# Nanobody design against a TIGR02444 family protein

The target was a TIGR02444 family protein from Alteromonadaceae.

Target sequence: MTSAPELTPALFWQHSLAVYAKPGVASACLTLQDDYQVNVNLLLFYQWCYCNQVRVRPSLNNALNTVISQTDAAIQAHREVRRKAKGTSNYEQLKQDELSLEAAQQAALVEAYHHRLPEPEGEREIEQLGIESLYHWLALPTTTETTTLINTVLKA

Starting nanobody, numbered sequentially along the chain: QVQLQESGGGLVQPGGSLRLSCAASGFTFSIVAMRWYRQAPGEEREFVAFIIVVDGDTNYADSVKGRFTISRDNGKNTLYLQMNSLKPEDTAVYFCVALSFLDPESWGQGTQVTVSS

The predicted pose of the binder on its target:
């Protein structure tokens, strides 16, 4: 019997830091965030799935995007506050608080993953294609730039 | 904001050794990787080595493998680069770089290493 790899909030956080630390990945993530409105925690979750051969079926993908829709506004609002505080004594604490919100969003993604129901036996959904489906889910155009950025992150 | 201060540079003869240090201070808890880069006059910055904080995994440019060792001291937030068997082509300004999660890289001021030929 083959089971999906174990995932906890701590394991996902550690995985995310290790992947982000690889050459080129941080720059790719920030470009995707700033220029293409990609949520980096969601991208890193897809990357974990890619590396561990975990399929992202529609029910899982819907749960992941629900987490983002419920949590990301607070992060964006806090990020605006932090950016306006640049150069003040509060800036470092605001960065810590923002990072805690990022970690909480990751934990929520892991919870969504664990609360997904197994697919019923005998039911076969169309396999979610790896890289091609990802462009659709992230609302990304398929260009040389986006392909390079995505490949840098996924294959880290 | 992370502040980085390199030290330990200097003049050394070919075949000699030198140990660079980089003290990280300020907002260090989110640092995910630390790296050494170097830049010779008139050239682009060159990757030398990195260490990943969470698992201690390291990687080196081919030109320094077997001669250089990157390490860090978690208790003092200090990055090291032990450089052995130094060659004239290792002459450069060496930069310490810290990468924090979801944040741009922070760079030190650099420390000069000169290997006389």
């Amino acid at each position: 019997m083959t089971s999906a790899p174990e995932l906890t909030p701590a394991l996902f956080w550690q995985h995310s830091l290790a992947v982000y630390a690889k050459p080129g990945v941080a720059s790719a993530c920030l470009t995707l965030q700033d220029d293409y409105q990609v949520n980096v925690n969601l991208l890193l979750f897809y990357q974990w799935c890619y590396c561990n051969q975990v399929r992202v079926r529609p029910s899982l993908n819907n749960a992941l995007n629900t987490v983002i829709s419920q949590t990301d506004a607070a992060i964006q609002a806090h990020r605006e506050v932090r950016r306006k505080a640049k150069g003040t004594s509060n800036y470092e604490q605001l960065k810590q608080d923002e990072l805690s919100l990022e970690a909480a969003q990751q934990a929520a993604l892991v919870e969504a993953y664990h609360h997904r129901l197994p697919e019923p036996e005998g039911e076969r959904e169309i396999e979610q294609l790896g890289i091609e489906s990802l462009y659709h889910w992230l609302a990304l155009p398929t260009t040389t730039e986006t392909t390079t950025l995505i490949n840098t992150v996924l294959k880290a | 904001q992370v502040q980085l201060q390199e030290s330990g540079g200097g003049l050394v003869q070919p075949g000699g050794s030198l140990r660079l240090s980089c003290a990280a201070s300020g907002f260090t808890f989110s640092i995910v990787a630390m790296r050494w880069y170097r830049q010779a006059p008139g050239e682009e910055r060159e990757f030398v080595a990195f260490i990943i904080v969470v698992d201690g995994d390291t990687n080196y440019a081919d030109s320094v493998k077997g001669r250089f060792t990157i390490s860090r001291d978690n208790g003092k937030n200090t990055l090291y680069l032990q450089m052995n068997s130094l060659k004239p082509e290792d002459t450069a300004v060496y930069f310490c770089v810290a990468l924090s999660f979801l944040d741009p890289e922070s760079w030190g001021q650099g420390t000069q290493v000169t290997v006389s030929s």

All structures and binding outcomes here are computed predictions, with no experiments behind them.

## Round 1: F50->Y

The binder's F50, in CDR2, rested against target P23. With F50->Y, the design was predicted to outperform the starting nanobody, and it became the parent for further substitutions.

The tyrosine kept the P23 contact. Binder R35 also reached P23 and binder L102 met target R82 and K95, while some contacts elsewhere fell away. The added hydroxyl had no evident partner, so the contacts did not clearly explain the gain.

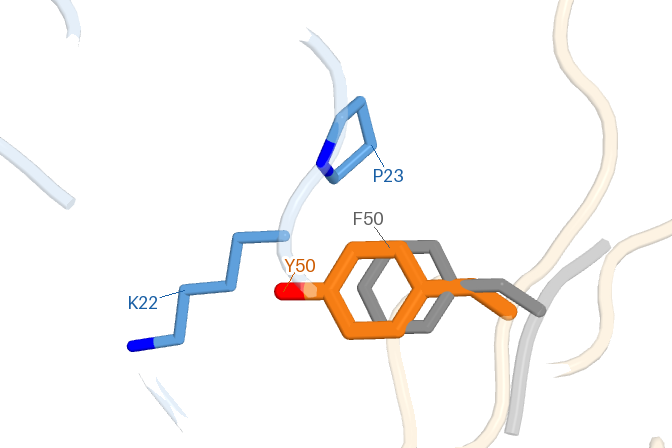
Close-up of F50->Y with target K22 and P23, showing the old side chain in gray, the new one in orange and target residues in blue. Throughout, dashed lines are the polar contacts of just the one model drawn; some don't hold up in repeat predictions, and the text doesn't count them.

## Round 2: S30->R and I52->L

In the binder, S30 of CDR1 hydrogen-bonded to target K95, and I52 of CDR2 lay against target A18, A21 and K22. Judged against the parent, the pair greatly diminished predicted binding and was dropped.

The variant could not be placed reliably on the target. Arginine might have been repelled by target K95, or leucine might have fitted poorly, but this round could not separate the two.

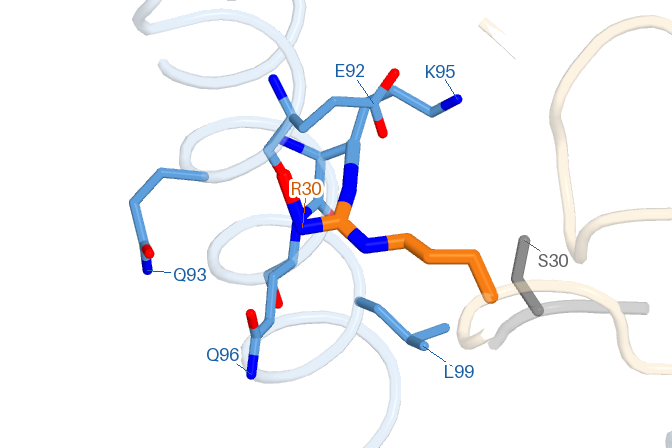
Close-up of S30->R with target E92, K95 and Q96.

## Round 3: I52->N

Binder I52 offered a branched hydrocarbon to target A18, A21 and K22. Versus the parent, I52->N was predicted to bind far worse.

No dependable binding arrangement emerged. Alanines have no side-chain groups for hydrogen bonding, so a polar amide was probably a poor replacement against this surface.

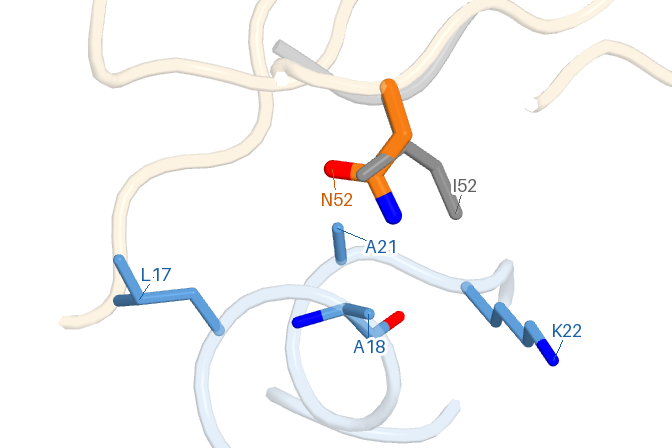
Close-up of I52->N, laid onto the parent's pose, with target A18, A21 and K22.

## Round 4: Y50->W and I52->F

Both CDR2 residues were enlarged: Y50, which touched target P23, and I52, which covered target A18, A21 and K22. With these substitutions, the binder was expected to hold the target far less firmly.

The modelled complex was again too uncertain to interpret. The larger rings may have crowded the target, though neither could be blamed individually.

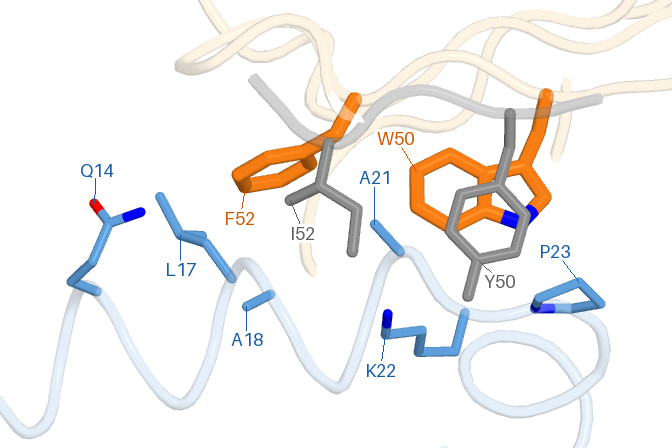
Close-up of Y50->W and I52->F with target A18, A21, K22 and P23.

## Round 5: I52->L

Binder I52, in contact with target A18, A21 and K22, was replaced by its isomer with no accompanying change. The variant was predicted to underperform the parent by a wide margin.

It had no reliable placement, so I52->L alone was enough to reproduce the outcome of round 2. Leucine is similarly hydrophobic but branches one carbon farther from the backbone, which suggested that shape mattered here.

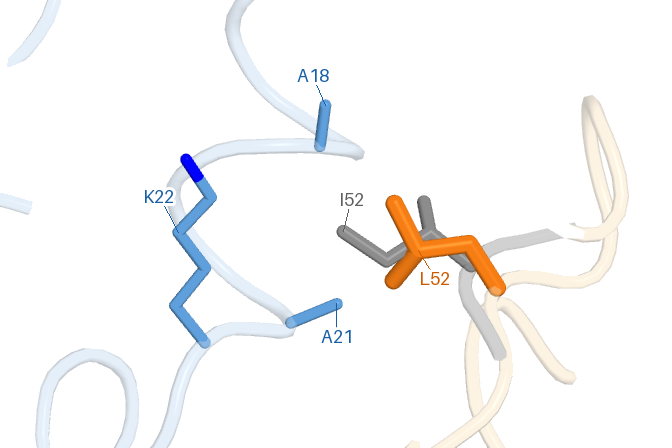
Close-up of I52->L with target A18, A21 and K22.

## Round 6: P104->E

The binder's P104, in CDR3, only grazed target K86. Judged against the parent, P104->E improved predicted binding and was carried forward alongside Y50.

The glutamate formed a salt bridge with K86, on a target loop. Binder F27 also gained a backbone hydrogen bond to target E92, although binder I52 lost target A18. Charge pairing plausibly helped, and removing proline may have let CDR3 settle differently.

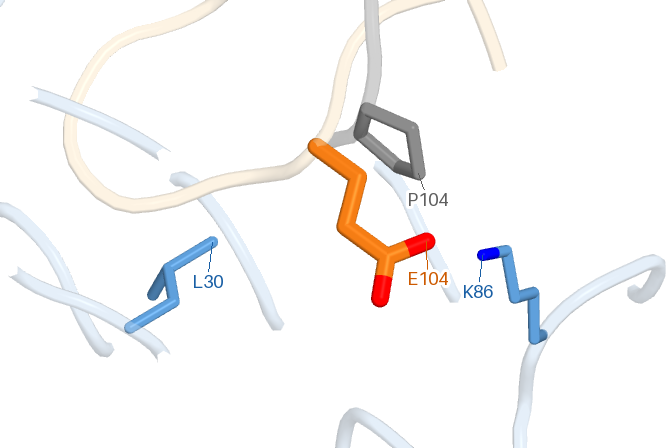
Close-up of P104->E with target L30 and K86.

## Round 7: S100->D

Binder S100, in CDR3, made slight contact with target Y20. Versus the parent, S100->D was predicted to bind about equally well, and serine stayed.

The aspartate formed a salt bridge with target K95, but binder L99 and L102 lost interactions with target Y20. Those losses, together with the cost of stripping water from a charge, may have cancelled the benefit.

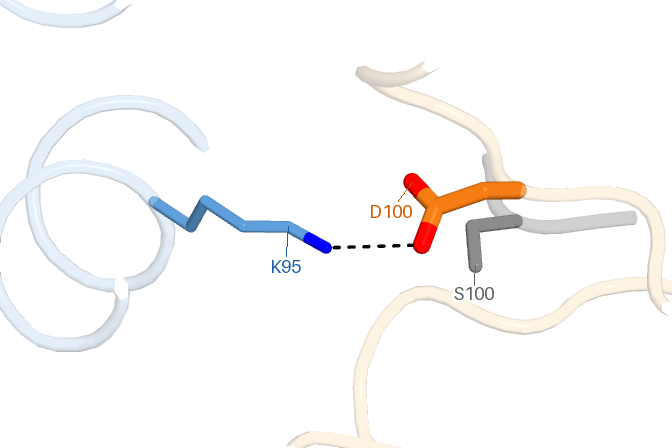
Close-up of S100->D with target K95.

## Round 8: D103->Q

The binder's D103, in CDR3, hydrogen-bonded to target Y91, touched target K95 and bonded through its backbone to target Y20. With D103->Q, the binder was expected to hold the target much less firmly.

Glutamine lay against target R82 and K95 and bonded to the K95 backbone, but the bonds to Y20 and Y91 were gone. New salt bridges from binder E104 to target R82 and R83 did not compensate. A short, negative side chain probably suited this basic neighborhood better than a longer, neutral one.

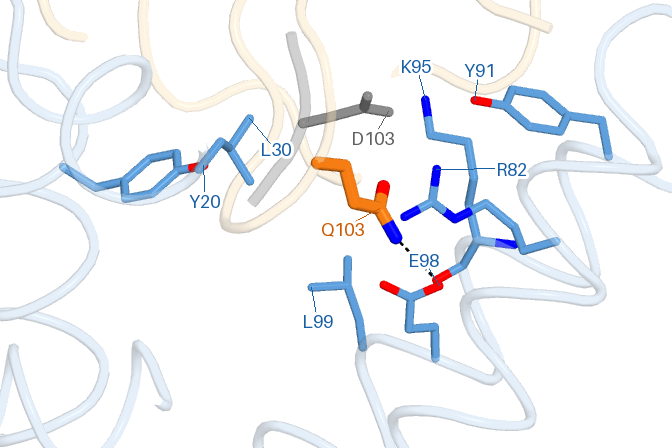
Close-up of D103->Q with target Y20, R82, Y91 and K95.

## Round 9: G26->S and D55->T

Binder G26, in CDR1, brushed target E92, while binder D55, in CDR2, had no consistent target contact. The double substitution was predicted to outperform the parent and was kept, along with Y50 and E104.

The serine had no stable partner, and the threonine only skimmed target A18. The gains appeared elsewhere: binder D103 formed a salt bridge with target R82, binder Q1 reached target Y91, and binder V54 met target L17. The effect was probably indirect and could not be assigned to either substitution.

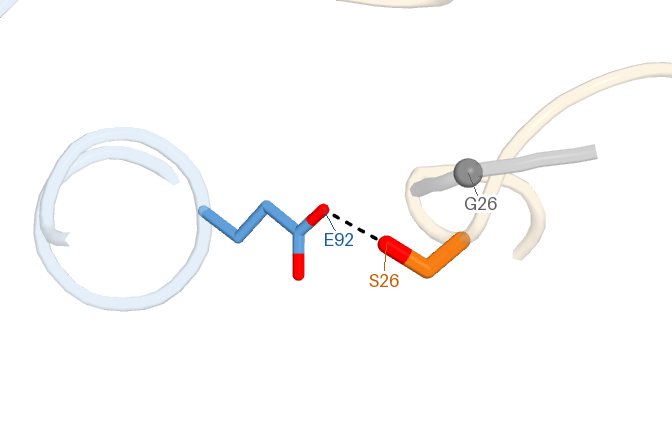
Close-up of G26->S with target E92.

## Round 10: L99->K

The binder's L99, in CDR3, sat against target Y20 and A26. Judged against the parent, L99->K sharply diminished predicted binding.

Lysine kept A26 but lost Y20. Backbone hydrogen bonds also disappeared, from binder F101 and L102 to target K95 and from binder D103 to target Y20. A charge on this largely nonpolar patch probably unsettled the adjoining stretch of CDR3.

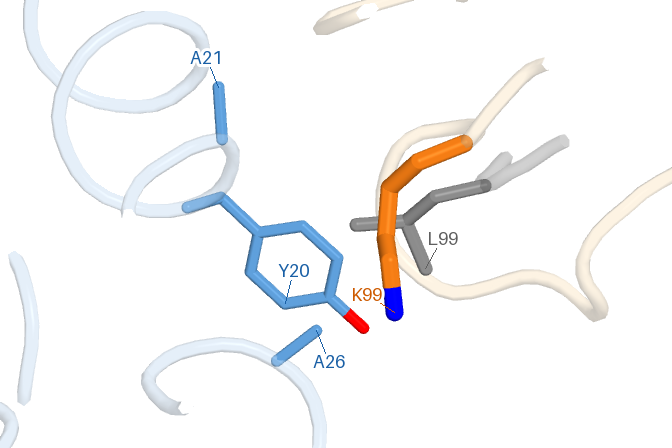
Close-up of L99->K with target Y20, A21 and A26.

## Round 11: S100->K

Binder S100, which lightly touched target Y20, was given a long, positive side chain. Versus the parent, S100->K was predicted to bind worse.

Lysine formed a salt bridge with target E92 and leaned on target K95. However, binder V32 and A33 left target A21, and binder Y50 left target P23, suggesting that the nanobody had shifted. Both charges tried at this position found a partner, yet neither improved on serine.

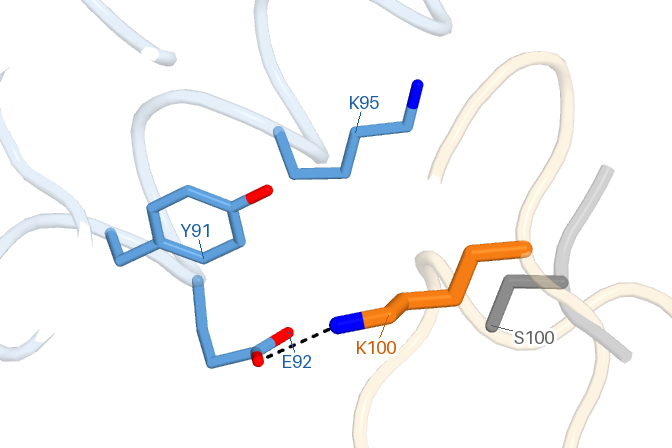
Close-up of S100->K with target Y91, E92 and K95.

## Round 12: D103->R

Binder D103 now had a salt bridge to target R82 in addition to its interactions with target Y20, Y91 and K95. With D103->R, the binder was expected to hold the target far less firmly.

Arginine kept the backbone bond to Y20 and paired with target E98, but it lost the Y91 bond and put a positive charge beside R82. Repulsion likely added to the cost of losing aspartate, already seen with neutral glutamine.

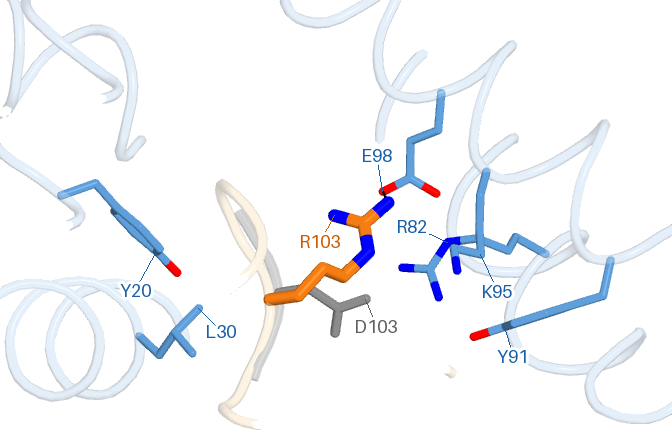
Close-up of D103->R with target R82, Y91 and E98.

## Round 13: Y50->D

The ring of binder Y50 lay against target P23. The Y50->D variant was predicted to roughly match the parent, and tyrosine was retained.

Aspartate hardly reached P23, and binder L102 gave up a backbone bond to target Y20. Ring contact with the proline therefore seemed dispensable. Both tyrosine and aspartate are more polar than the original phenylalanine, which might suit a partly exposed position.

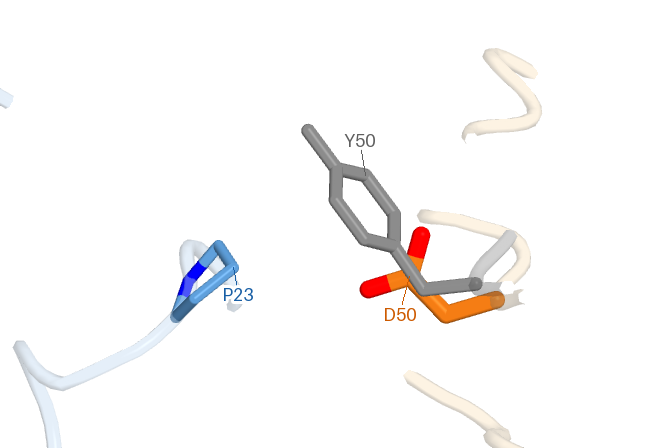
Close-up of Y50->D with target P23.

## Round 14: F101->T

Binder F101, in CDR3, nestled among target W13, S16, L17, Y20 and L44, and its backbone bonded to target K95. Judged against the parent, F101->T greatly diminished predicted binding.

Threonine lost all of these interactions and touched only target L99. The small, polar side chain presumably left empty a hydrophobic pocket that the phenyl ring had filled.

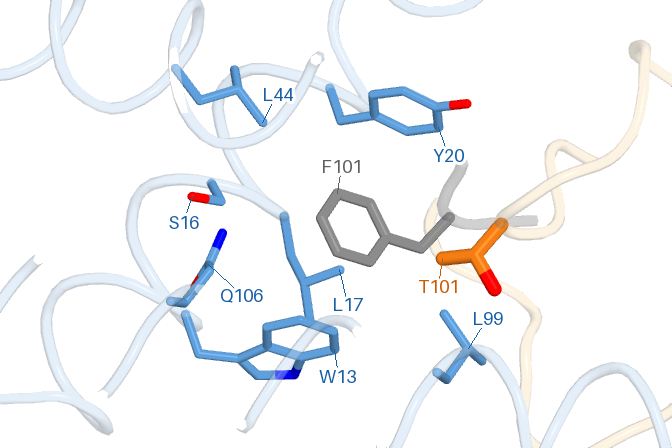
Close-up of F101->T with target W13, S16, L17, Y20, L44 and L99.

## Round 15: I52->V

In this parent, binder I52 contacted target A21 and K22. Versus the parent, I52->V was predicted to bind worse.

Valine held A21 but no longer reached K22. Unlike leucine and asparagine, tried in an earlier parent, it still gave an interpretable complex. Valine shares isoleucine's branching at the beta carbon, so that shape may have preserved the fit while the missing carbon cost some reach.

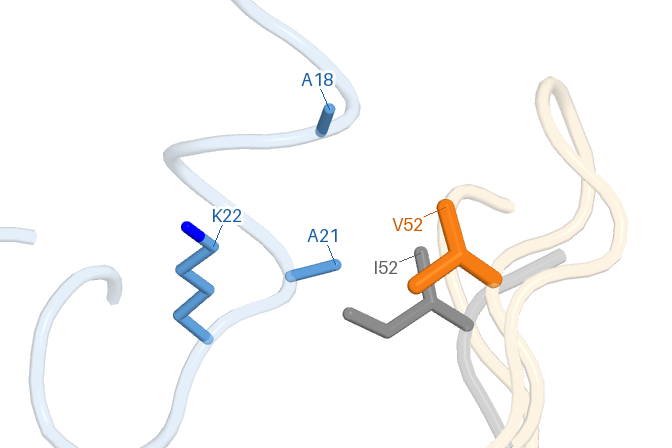
Close-up of I52->V with target A18, A21 and K22.

## Round 16: L99->V

Binder L99 spanned target Y20 and A26. With L99->V, the binder was expected to hold the target less firmly.

Valine kept Y20 but lost A26, and a new hydrogen bond from binder R35 to the backbone of target K22 did not make up for it. The penalty was milder than with lysine, suggesting that the site needed both nonpolar character and leucine's length.

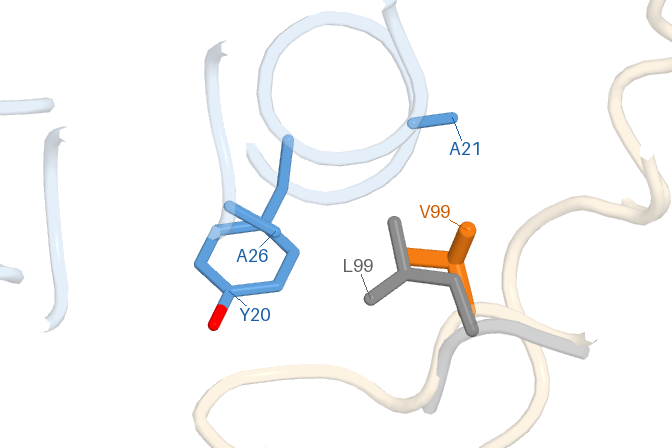
Close-up of L99->V with target Y20, A21 and A26.

## Round 17: D103->Y

Binder D103, which engaged target Y20, R82, Y91 and K95, was exchanged for an aromatic residue. The variant was predicted to fall far short of the parent.

Tyrosine kept the backbone bond to Y20 and lay against target R82, K95 and L99, but the salt bridge and the Y91 hydrogen bond vanished. Like glutamine and arginine, it was larger than aspartate and lacked its negative charge, so either difference could have mattered.

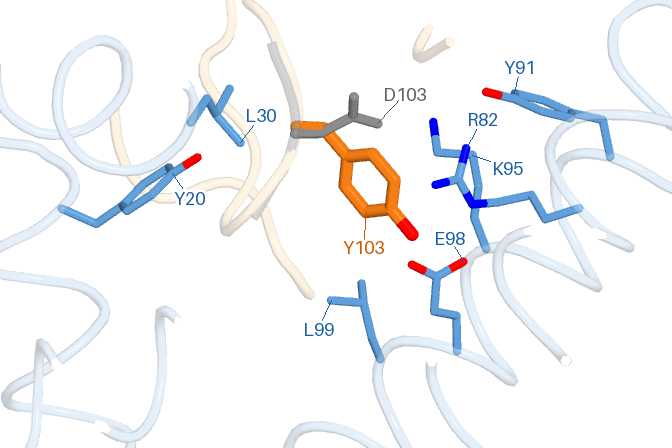
Close-up of D103->Y with target Y20, R82, Y91, K95 and L99.

## Final design

The best design came from round 9 and carried G26->S, F50->Y, D55->T and P104->E. It was predicted to bind far better than the starting nanobody, with a confidently modelled interface.

Final sequence: QVQLQESGGGLVQPGGSLRLSCAASSFTFSIVAMRWYRQAPGEEREFVAYIIVVTGDTNYADSVKGRFTISRDNGKNTLYLQMNSLKPEDTAVYFCVALSFLDEESWGQGTQVTVSS

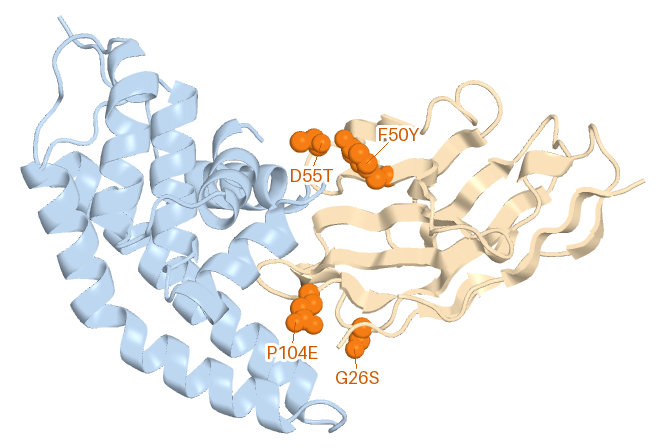
The whole final complex, with the target in pale blue, the binder in pale orange and side chains that differ from the start as orange spheres.

## What the predictions favored

CDR3 carried much of the interface. The predictions favored a large hydrophobic ring at binder position 101, in the pocket around target W13, L17, Y20 and L44, and leucine at binder 99, across target Y20 and A26. Binder 103 needed a short acid beside target R82, Y91 and K95. Binder L102, never varied, added contacts with target Y20, V40 and E102.

In CDR2, binder 52 called for isoleucine against target A21 and K22, while binder 50 accepted tyrosine or aspartate. Glutamate was preferred to proline at binder 104, although in the final model it rested on target L30 without the K86 salt bridge. Binder S26 and T55 were supported only as a pair.

The changes to avoid were reshaping binder I52, shortening or charging L99, shrinking F101, replacing D103 with larger, nonacidic residues and placing lysine at 100. A new salt bridge brought no predicted gain when existing contacts were lost along the way.